# Nanobody replacements at the surface of a ferritin-like protein

The target was a ferritin-like domain-containing protein, possibly represented by a single domain. Its site was largely helical, with hydrophobic side chains flanked by charged ones. All structures and binding outcomes here were computed, and none came from an assay.

Target sequence: MSNKNEIIKSLQFLVTNLSQAADLHAMQSRIFASQGFSKLAEKYKEHAAEEREFVVKFMDRILDLGGELKLESKEGDKVYKDAVEFIKADFEVSKNGLCEVATFVENAKADYIRMIC

Starting nanobody (VHH): QVKLEESGGGSVQAGGSLRLSCAASGHISSLNIMGWFRQVPGKEREGVARIFRAGSFKWYADSVRDRFTISQDNAKNTVYLQMNSLKLEDTAIYYCTLLILDAGGTLTIEEVWGQGTQVTVSS

Structure prediction before any mutation:
């Protein structure tokens, strides 16, 4: 049967990692916006918001189970200036829904992304 | 009903390697954590490695960090634990675990455990 403490550790693992992912995606969104990739910027803004929403639910569940919230440090992930390099890096990490990201690239690189789908 | 199919255990001499596999059958939400716990008879079980599959976030117990690597093949709904540089103290029953999170409203959590796989490390 489940151990309440192990469930709390798993939720804290998610809080720590998704909070950093949300910050990374918010930063990438602003970089993409500054480069004129407005649809890509909006998509990653939405990703960050969704991740933060899940983090709140995980925090609430930790507290409901009688656990304590921890602010943990994690070494930061790379922030990318180049949109194609970021999509390739994020694509390889997630390994799911591969063509969904490609539909949000609006400039000359969109044809390249479509060809790999 | 979600089921876990485990494989890859066995006996190996110290310094050797083994690779565990765990395949989930059935439909599971994208929000899930797979991983391994291990238990030496008469002792408390301990977490070994976890992966949050949607984000590929990985966690390792300090005792196995740098020696074990967890990975996944999403097309096969399978995770792997590559165990290198095995030590006598790694001898245990290894249980694949799956934690399914449904956040479509109030967060609900389902925990699934495998049957366990014996890993024996000898000198």
């Amino acid at each position: 049967m489940s151990n309440k403490n192990e469930i709390i550790k798993s939720l804290q693992f998610l809080v720590t990692n998704l909070s950093q992912a949300a910050d990374l995606h918010a930063m990438q969104s602003r970089i993409f916006a500054s480069q004129g990739f407005s649809k890509l910027a909006e998509k990653y803004k939405e990703h960050a918001a969704e991740e933060r929403e899940f983090v709140v639910k995980f925090m609430d569940r930790i507290l409901d189970l009688g656990g304590e919230l921890k602010l943990e440090s994690k070494e930061g992930d790379k922030v990318y200036k180049d949109a194609v390099e970021f999509i390739k890096a994020d694509f390889e990490v997630s390994k799911n829904g591969l063509c969904e990201v490609a539909t949000f690239v609006e400039n000359a690189k969109a044809d390249y992304i479509r060809m790999i789908c | 009903q979600v089921k876990l199919e485990e494989s890859g255990g066995g006996s190996v001499q110290a310094g050797g390697s083994l690779r565990l596999s765990c395949a989930a059958s059935g439909h599971i939400s994208s929000l899930n954590i797979m991983g391994w716990f291990r238990q030496v008879p008469g002792k408390e079980r301990e977490g070994v490695a976890r992966i949050f599959r949607a984000g590929s976030f990985k966690w390792y117990a300090d005792s196995v960090r740098d020696r074990f690597t967890i990975s996944q093949d999403n097309a096969k709904n399978t995770v792997y634990l590559q165990m290198n540089s095995l030590k006598l103290e790694d001898t245990a029953i290894y249980y694949c675990t799956l934690l399914i999170l449904d956040a479509g409203g109030t967060l609900t959590i389902e925990e699934v455990w495998g049957q366990g796989t014996q890993v024996t490390v000898s000198s």

Numbering ran sequentially along each chain, not by an antibody scheme. A script made each candidate by replacing nanobody residues in the incumbent, the best design to that point.

At the start, the nanobody's CDR1 and CDR2 loops covered target Phe13, Leu14 and Phe54, while CDR3 lay against target Leu11, Lys57, Phe58 and Arg61.

## CDR2 and the neighboring loops

The first candidate carried Ser56Arg, at a CDR2 serine with no steady target contact. By the model's reckoning, it was a weaker binder than the incumbent. It could not be placed confidently, so contacts offered no explanation.

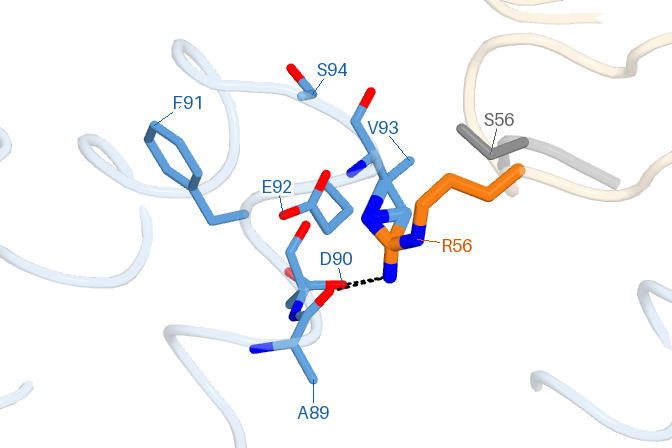
Ser56Arg near target Glu92 and Val93, with the old side chain in gray, the new one in orange and target residues in blue. Each close-up shows one of several predicted models, with close polar atoms joined by dashes; the text goes by what most predictions agree on, which may be fewer bonds.

Gly55Arg replaced a CDR2 glycine that only grazed target Val93. Predicted affinity went up, and this candidate became the incumbent. The arginine packed on Val93 and formed a salt bridge with target Glu51, probably using space that glycine had left empty.

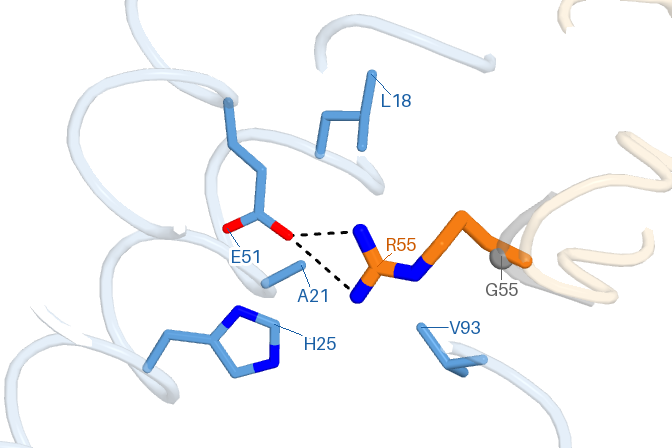
Gly55Arg with target His25, Glu51 and Val93.

Ile33Val, Arg55Gln, Leu99Phe and Leu101Phe came together. Besides Arg55's contacts, Ile33 had packed on target Ser10, Phe13 and Leu14, Leu99 had brushed target Ile7 and Ser10, and Leu101 had met target Phe58. The set destabilized the modelled complex. Both phenylalanines added packing, but Val33 lost Ser10 and Gln55 kept only a hydrogen bond to Glu51, losses that may have outweighed the gains.

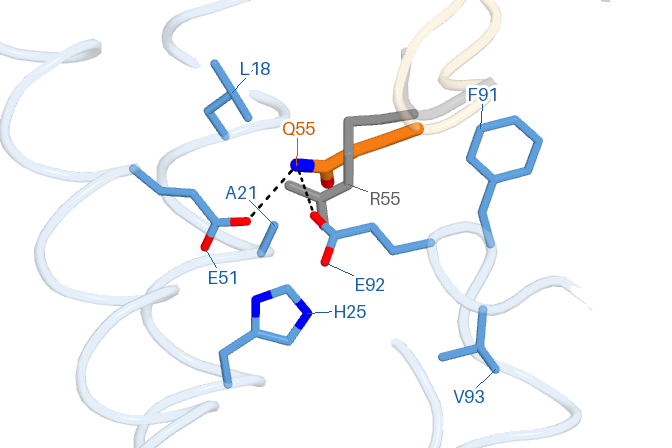
Arg55Gln with target Glu51 and Val93.

The next candidate combined Ser30Arg and Ile33Leu in CDR1 with Ala54Glu in CDR2. Ser30 had lacked a steady contact, Ile33 had covered target Ser10, Phe13 and Leu14, and Ala54 had grazed target Val93. It was predicted to outperform the incumbent and took its place. Leu33 kept the same partners and Glu54 stayed peripheral, so a new salt bridge from Arg30 to target Glu50 was a plausible, though not isolated, cause.

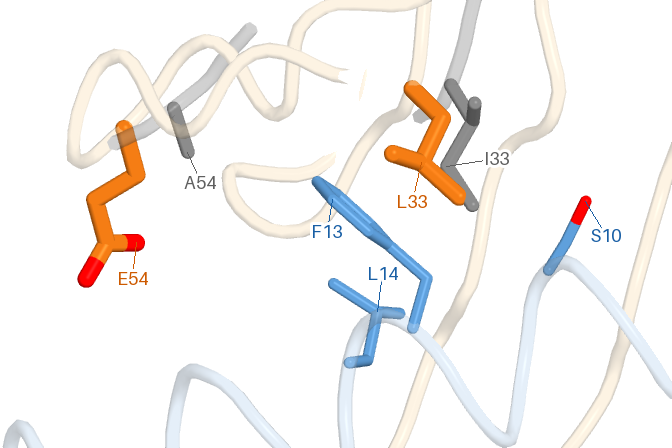
Ile33Leu and Ala54Glu, with target Ser10, Phe13 and Leu14.

## CDR3 and the central hydrophobic patch

Gly104Ser altered a CDR3 residue in marginal contact with target Lys57. In the model, it performed on par with the incumbent, which was retained. Serine's contact was equally faint, suggesting that the position contributed little.

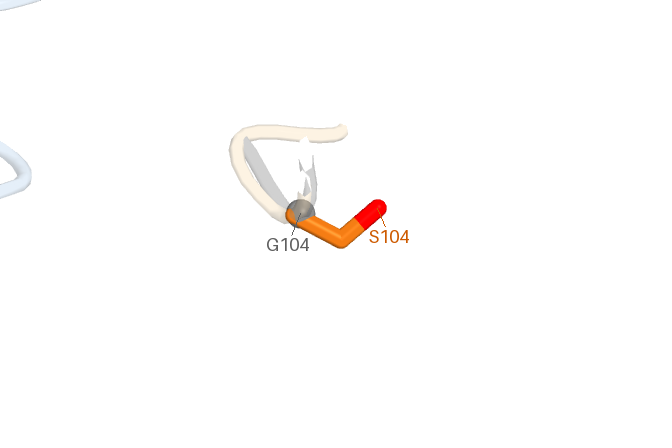
Gly104Ser, with no target residue near enough to draw.

Arg53Leu and Ser56Arg were joined by Leu107Gln and Ile109Leu. Arg53 had had no steady partner, Ser56 had packed on target Val93, Leu107 on target Lys57, Phe58 and Arg61, and Ile109 on target Leu11. In predicted binding, this was a large step backward. The pose shifted, Gln107 kept only a backbone hydrogen bond to Arg61, and Leu109 moved to target Ile7. Lost CDR3 packing probably contributed, though Ser56Arg had already scored poorly alone.

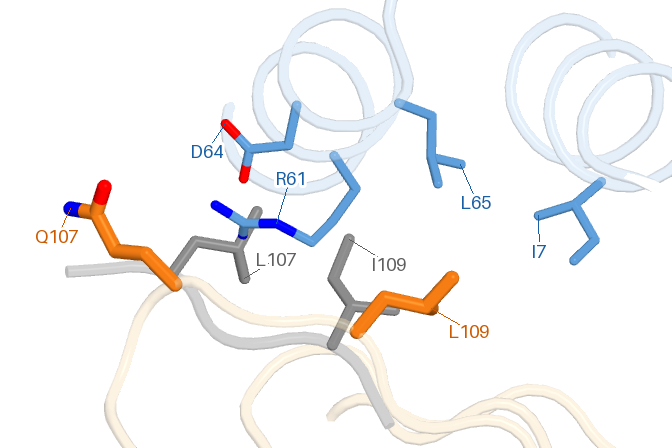
Leu107Gln and Ile109Leu with target Ile7, Arg61 and Leu65, the old binder overlaid on the new pose.

Glu54Ser, Leu107Asp and Glu111Tyr replaced a peripheral glutamate, the same well-packed leucine, and a glutamate hydrogen-bonded to target Met1 and Ser2. The model reckoned this candidate a far weaker binder. In a shifted pose, Tyr111 reached target Glu6, Ile7 and Ser10, but Asp107 scarcely met target Arg61. A short, charged side chain seemed a poor substitute for leucine against target Phe58.

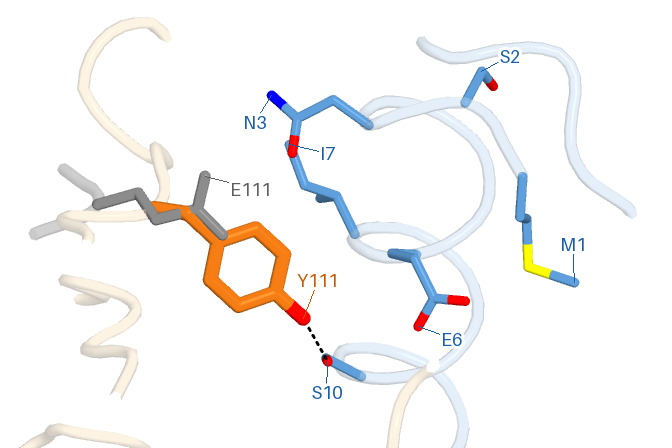
Glu111Tyr with target Met1, Ser2, Glu6, Ile7 and Ser10.

Leu33Val, Phe57Ser and Glu111Val changed the leucine over target Ser10, Phe13 and Leu14, the ring on target Phe13, Asn17 and Leu18, and the glutamate at the target's N-terminus. Predicted affinity fell. Val33 lost Ser10, Ser57 retained only Asn17, and Val111 traded hydrogen bonds for packing on target Ile7. The smaller side chains probably covered the patch less well.

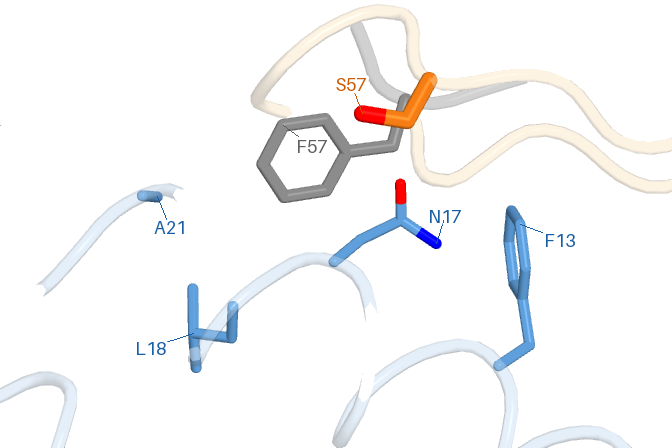
Phe57Ser with target Phe13, Asn17 and Leu18.

Leu33Ile, Ser56Ile, Phe57Asp and Gly104Gln involved the same two patch residues, along with those beside target Val93 and Lys57. Together they greatly destabilized the predicted complex, leaving no reliable pose. A carboxylate facing the hydrophobic patch was one possible cause, but no contacts were available to support it.

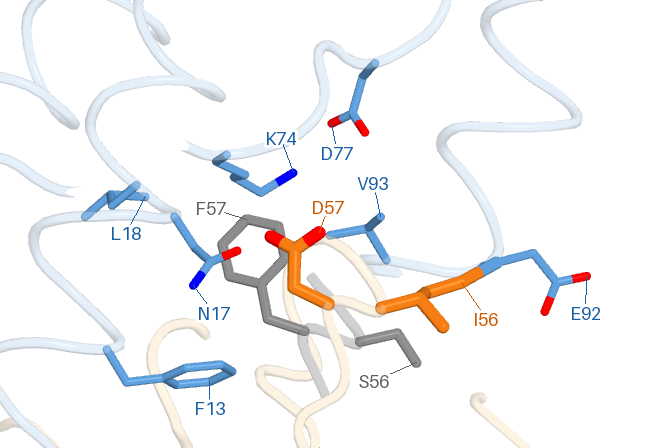
Phe57Asp and Ser56Ile with target Phe13, Asn17, Leu18 and Val93.

## The rim and its adjoining aromatic contacts

Leu31Gly, Glu54Gln, Lys58Gly and Gly104Ser formed the next candidate. Leu31 had packed on target Phe54, whereas the others had made only glancing contacts. The incumbent was expected to remain much the better binder. The pose moved, Gly31 had no steady contact, and Arg30 lost its salt bridge to target Glu50. The new glycines may have removed packing and loosened the loops.

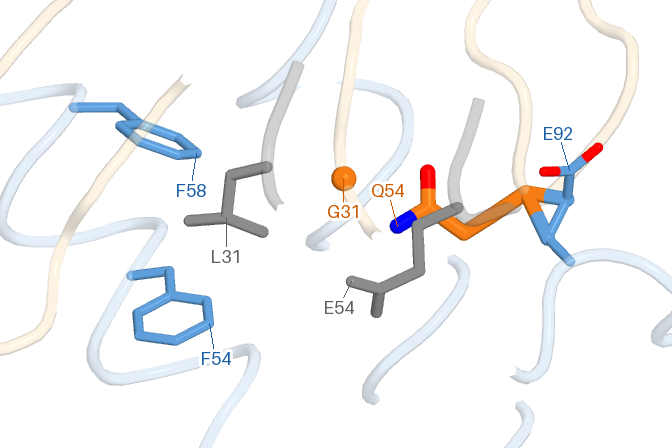
Glu54Gln and Leu31Gly with target Phe54, Phe58 and Glu92.

Arg55Tyr replaced an arginine that by then packed on target Val93 and bridged to target Glu51 and Asp90. Its computed performance was level with the incumbent's, and it was not adopted. Tyrosine hydrogen-bonded to Glu51 and extended the packing to target Leu18 and Ala21, apparently compensating for the salt bridges.

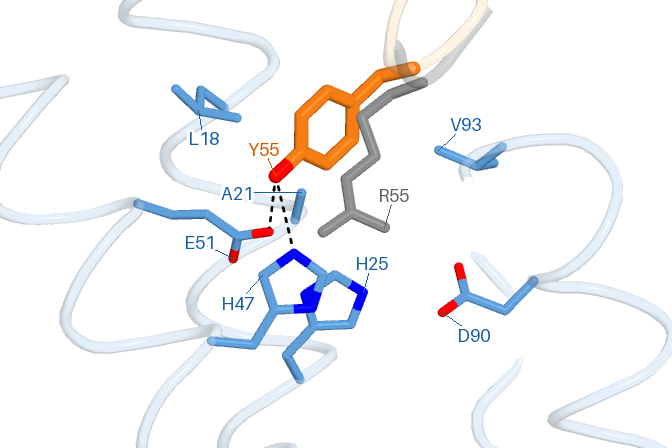
Arg55Tyr with target Leu18, Ala21, Glu51, Asp90 and Val93.

Glu54Leu changed a residue that skimmed target Val93 and Ser94. For predicted binding it was neither a gain nor a loss, and the incumbent stayed. Leucine only brushed target Glu92 and Val93, consistent with an exposed, tolerant position.

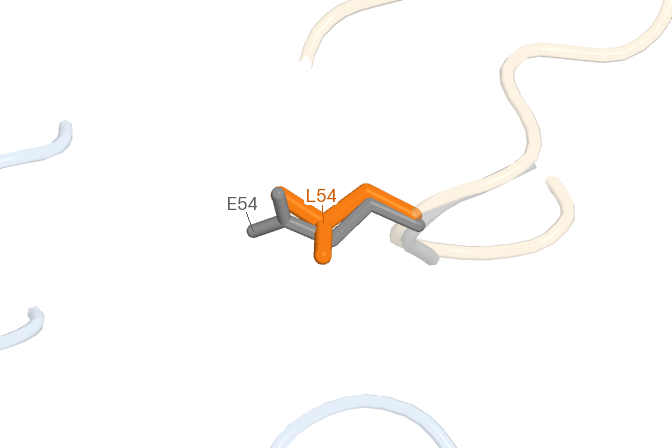
Glu54Leu, with no target residue within drawing range.

Phe57Arg removed the ring lying on target Phe13, Asn17 and Leu18. By the model's estimate, it bound far more weakly than the incumbent. Arginine reached target Leu18 and Ala21 and formed a salt bridge with target Asp77, but left Phe13. The pose shifted and CDR3 lost contacts, suggesting that the ring had helped seat the whole nanobody.

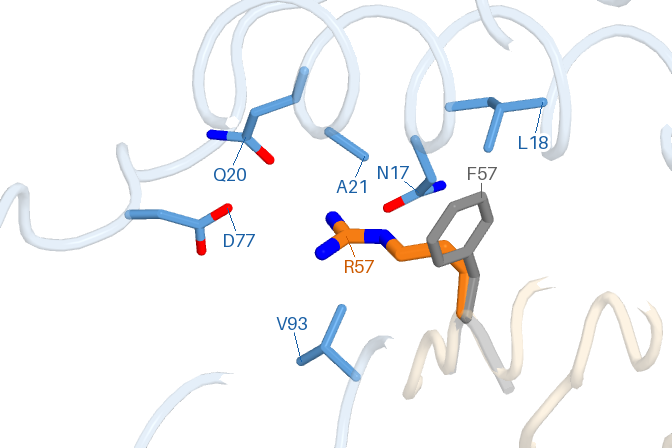
Phe57Arg with target Asn17, Leu18, Ala21 and Asp77, the old binder overlaid on the new pose.

## Contacts across the three loops

Ser29Pro, Arg53Thr, Ala103Val and Thr106Gly were introduced together. Ser29 and Arg53 had lacked steady partners, and Thr106 had grazed target Arg61. Ala103 had packed on target Phe54, its backbone hydrogen-bonded to target Lys57. Predicted affinity rose, making this the incumbent. Thr53 hydrogen-bonded to target Lys95 and Val103 added packing on Lys57, while Pro29 and Gly106 made little or no contact. Either new interaction could have helped, but neither was tested alone.

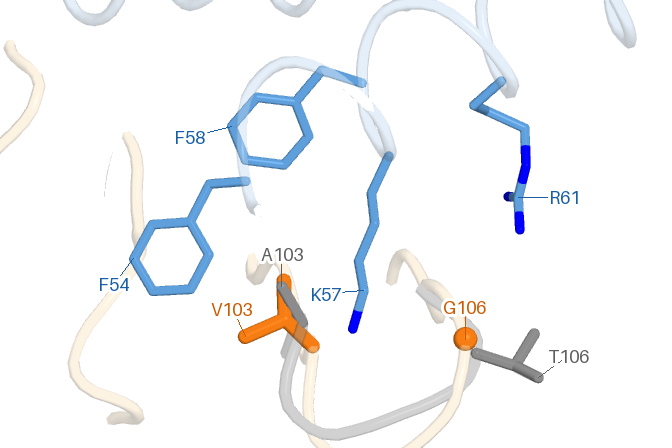
Ala103Val and Thr106Gly with target Phe54, Lys57, Phe58 and Arg61.

Leu33Tyr, Val103Phe and Leu107Lys replaced side chains resting on target Ser10, Phe13 and Leu14, on Phe54 and Lys57, and on Phe58 and Arg61, respectively. The modelled complex was strongly destabilized. Tyr33 lost Phe13, Phe103 moved to target Leu11 and Arg61, and Lys107 kept only its backbone hydrogen bond. Added bulk and charge probably disturbed a close fit.

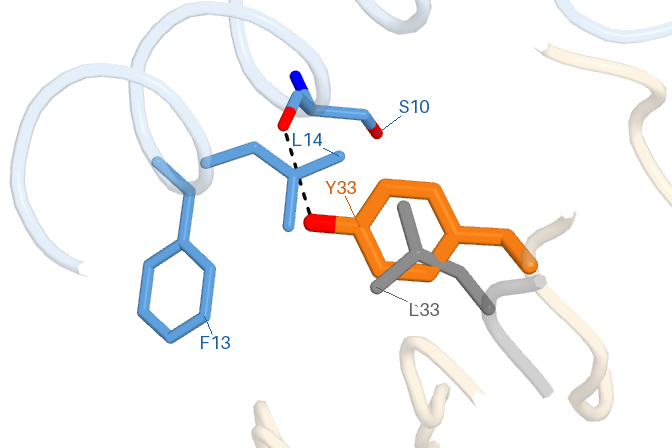
Leu33Tyr with target Ser10, Phe13 and Leu14.

Leu31Tyr, Leu33Val and Arg55Tyr affected the leucines on target Phe54 and the Phe13 patch, and an arginine now engaging target His25 and Asp90. The incumbent was predicted to remain the better binder. Both tyrosines packed broadly, but Val33 again lost target Ser10, and Val103 lost its backbone bond to target Lys57. Since Arg55Tyr had been neutral earlier, the CDR1 replacements were the likelier cause.

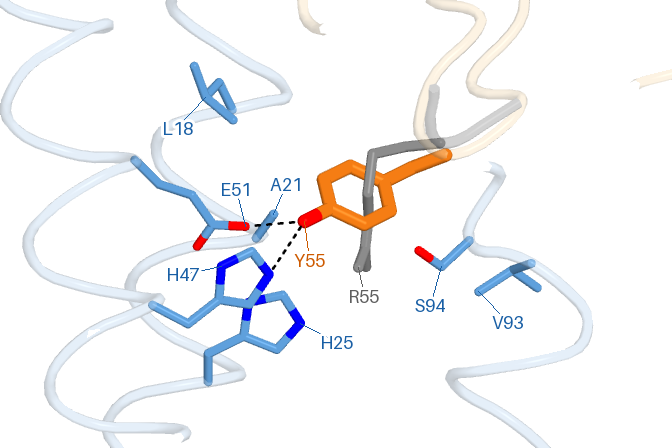
Arg55Tyr with target Ala21, His25, Glu51 and Ser94.

Leu33Glu, Phe52Pro and Lys58Arg altered the leucine on the Phe13 patch, a ring on target Leu14 and Leu18, and a lysine just reaching target Phe13. The candidate performed far worse in the model and gave no dependable pose. Contacts could not explain this, although burying a charge or distorting CDR2 with proline could each have been costly.

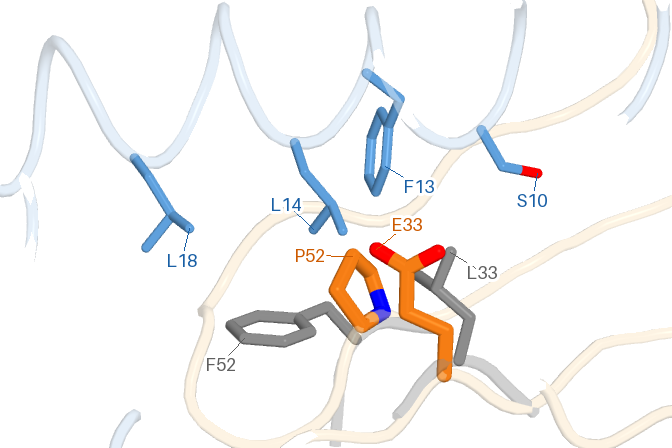
Leu33Glu and Phe52Pro with target Ser10, Phe13, Leu14 and Leu18, the candidate overlaid on the earlier pose.

Arg55Lys, Ser56Gly and Phe57Trp changed the partner of target His25 and Asp90, a serine grazing target Val93, and the ring on target Phe13, Asn17 and Leu18. In predicted binding this was roughly a draw, and the incumbent was kept. Lys55 lost the polar bonds and Gly56 had no steady contact, but Trp57 kept the ring's partners and added target Ala21, perhaps offsetting the loss.

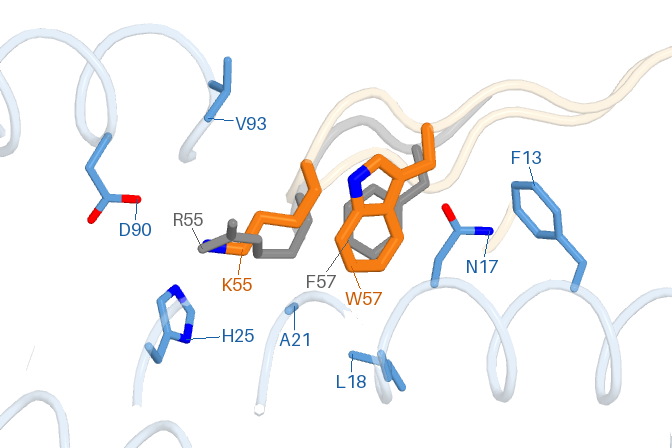
Phe57Trp and Arg55Lys with target Phe13, Asn17, Leu18, Ala21, His25 and Asp90.

Leu33Tyr, Arg55Gly, Phe57Leu and Ile109Val replaced the two Phe13 patch residues, the arginine bridging to target Asp90, and an isoleucine on target Ile7 and Leu11. The model judged this a much weaker binder and found no trustworthy pose. Several anchors had changed at once, so none could be singled out.

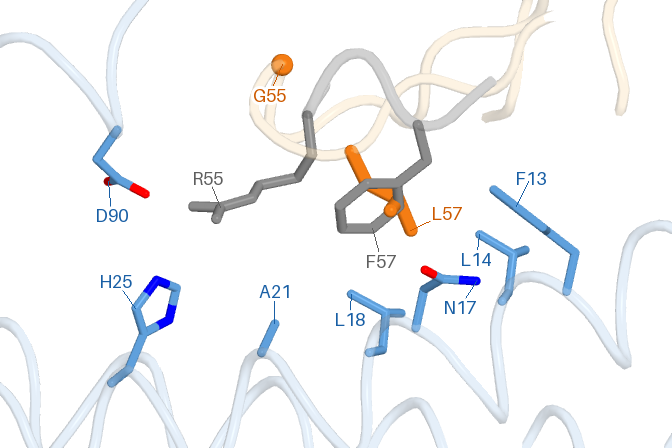
Phe57Leu and Arg55Gly with target Phe13, Leu18, His25 and Asp90.

## The resulting interface

The best design overall carried Ser29Pro, Ser30Arg, Ile33Leu, Arg53Thr, Ala54Glu, Gly55Arg, Ala103Val and Thr106Gly. It was predicted to bind far better than the start, with a confidently modelled interface.

Final nanobody: QVKLEESGGGSVQAGGSLRLSCAASGHIPRLNLMGWFRQVPGKEREGVARIFTERSFKWYADSVRDRFTISQDNAKNTVYLQMNSLKLEDTAIYYCTLLILDVGGGLTIEEVWGQGTQVTVSS

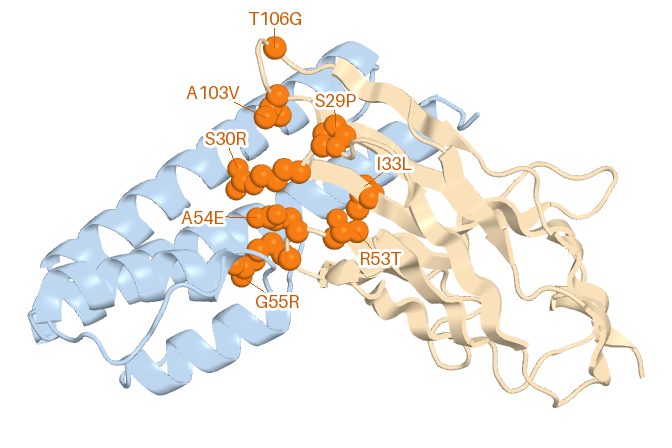
The final complex, with the target in pale blue, the nanobody in pale orange and side chains differing from the start as orange spheres.

The predictions favored hydrophobic cover for target Phe13, Leu14 and Leu18, provided by leucine or isoleucine at nanobody position 33, Phe52, and an aromatic ring at 57. Nanobody Leu31, Leu101, Val103, Leu107 and Ile109 supplied aliphatic packing across target Phe54, Phe58, Ile7 and Leu11.

Around this core, the models favored nanobody Arg30 opposite target Glu50, Thr53 beside target Lys95, and arginine or tyrosine at 55, where a large side chain could reach target Glu51 or Asp90. Nanobody Arg50 and Glu111 retained polar contacts with target Glu6 and Ser2, while positions 54 and 104 tolerated the single replacements tried.

Arginine at nanobody position 56 or 57 was disfavored even alone. On the weaker evidence of combined replacements, the predictions also argued against small or acidic residues at 57, polar or charged ones at 107, glycine at 31, and valine, tyrosine or glutamate at 33.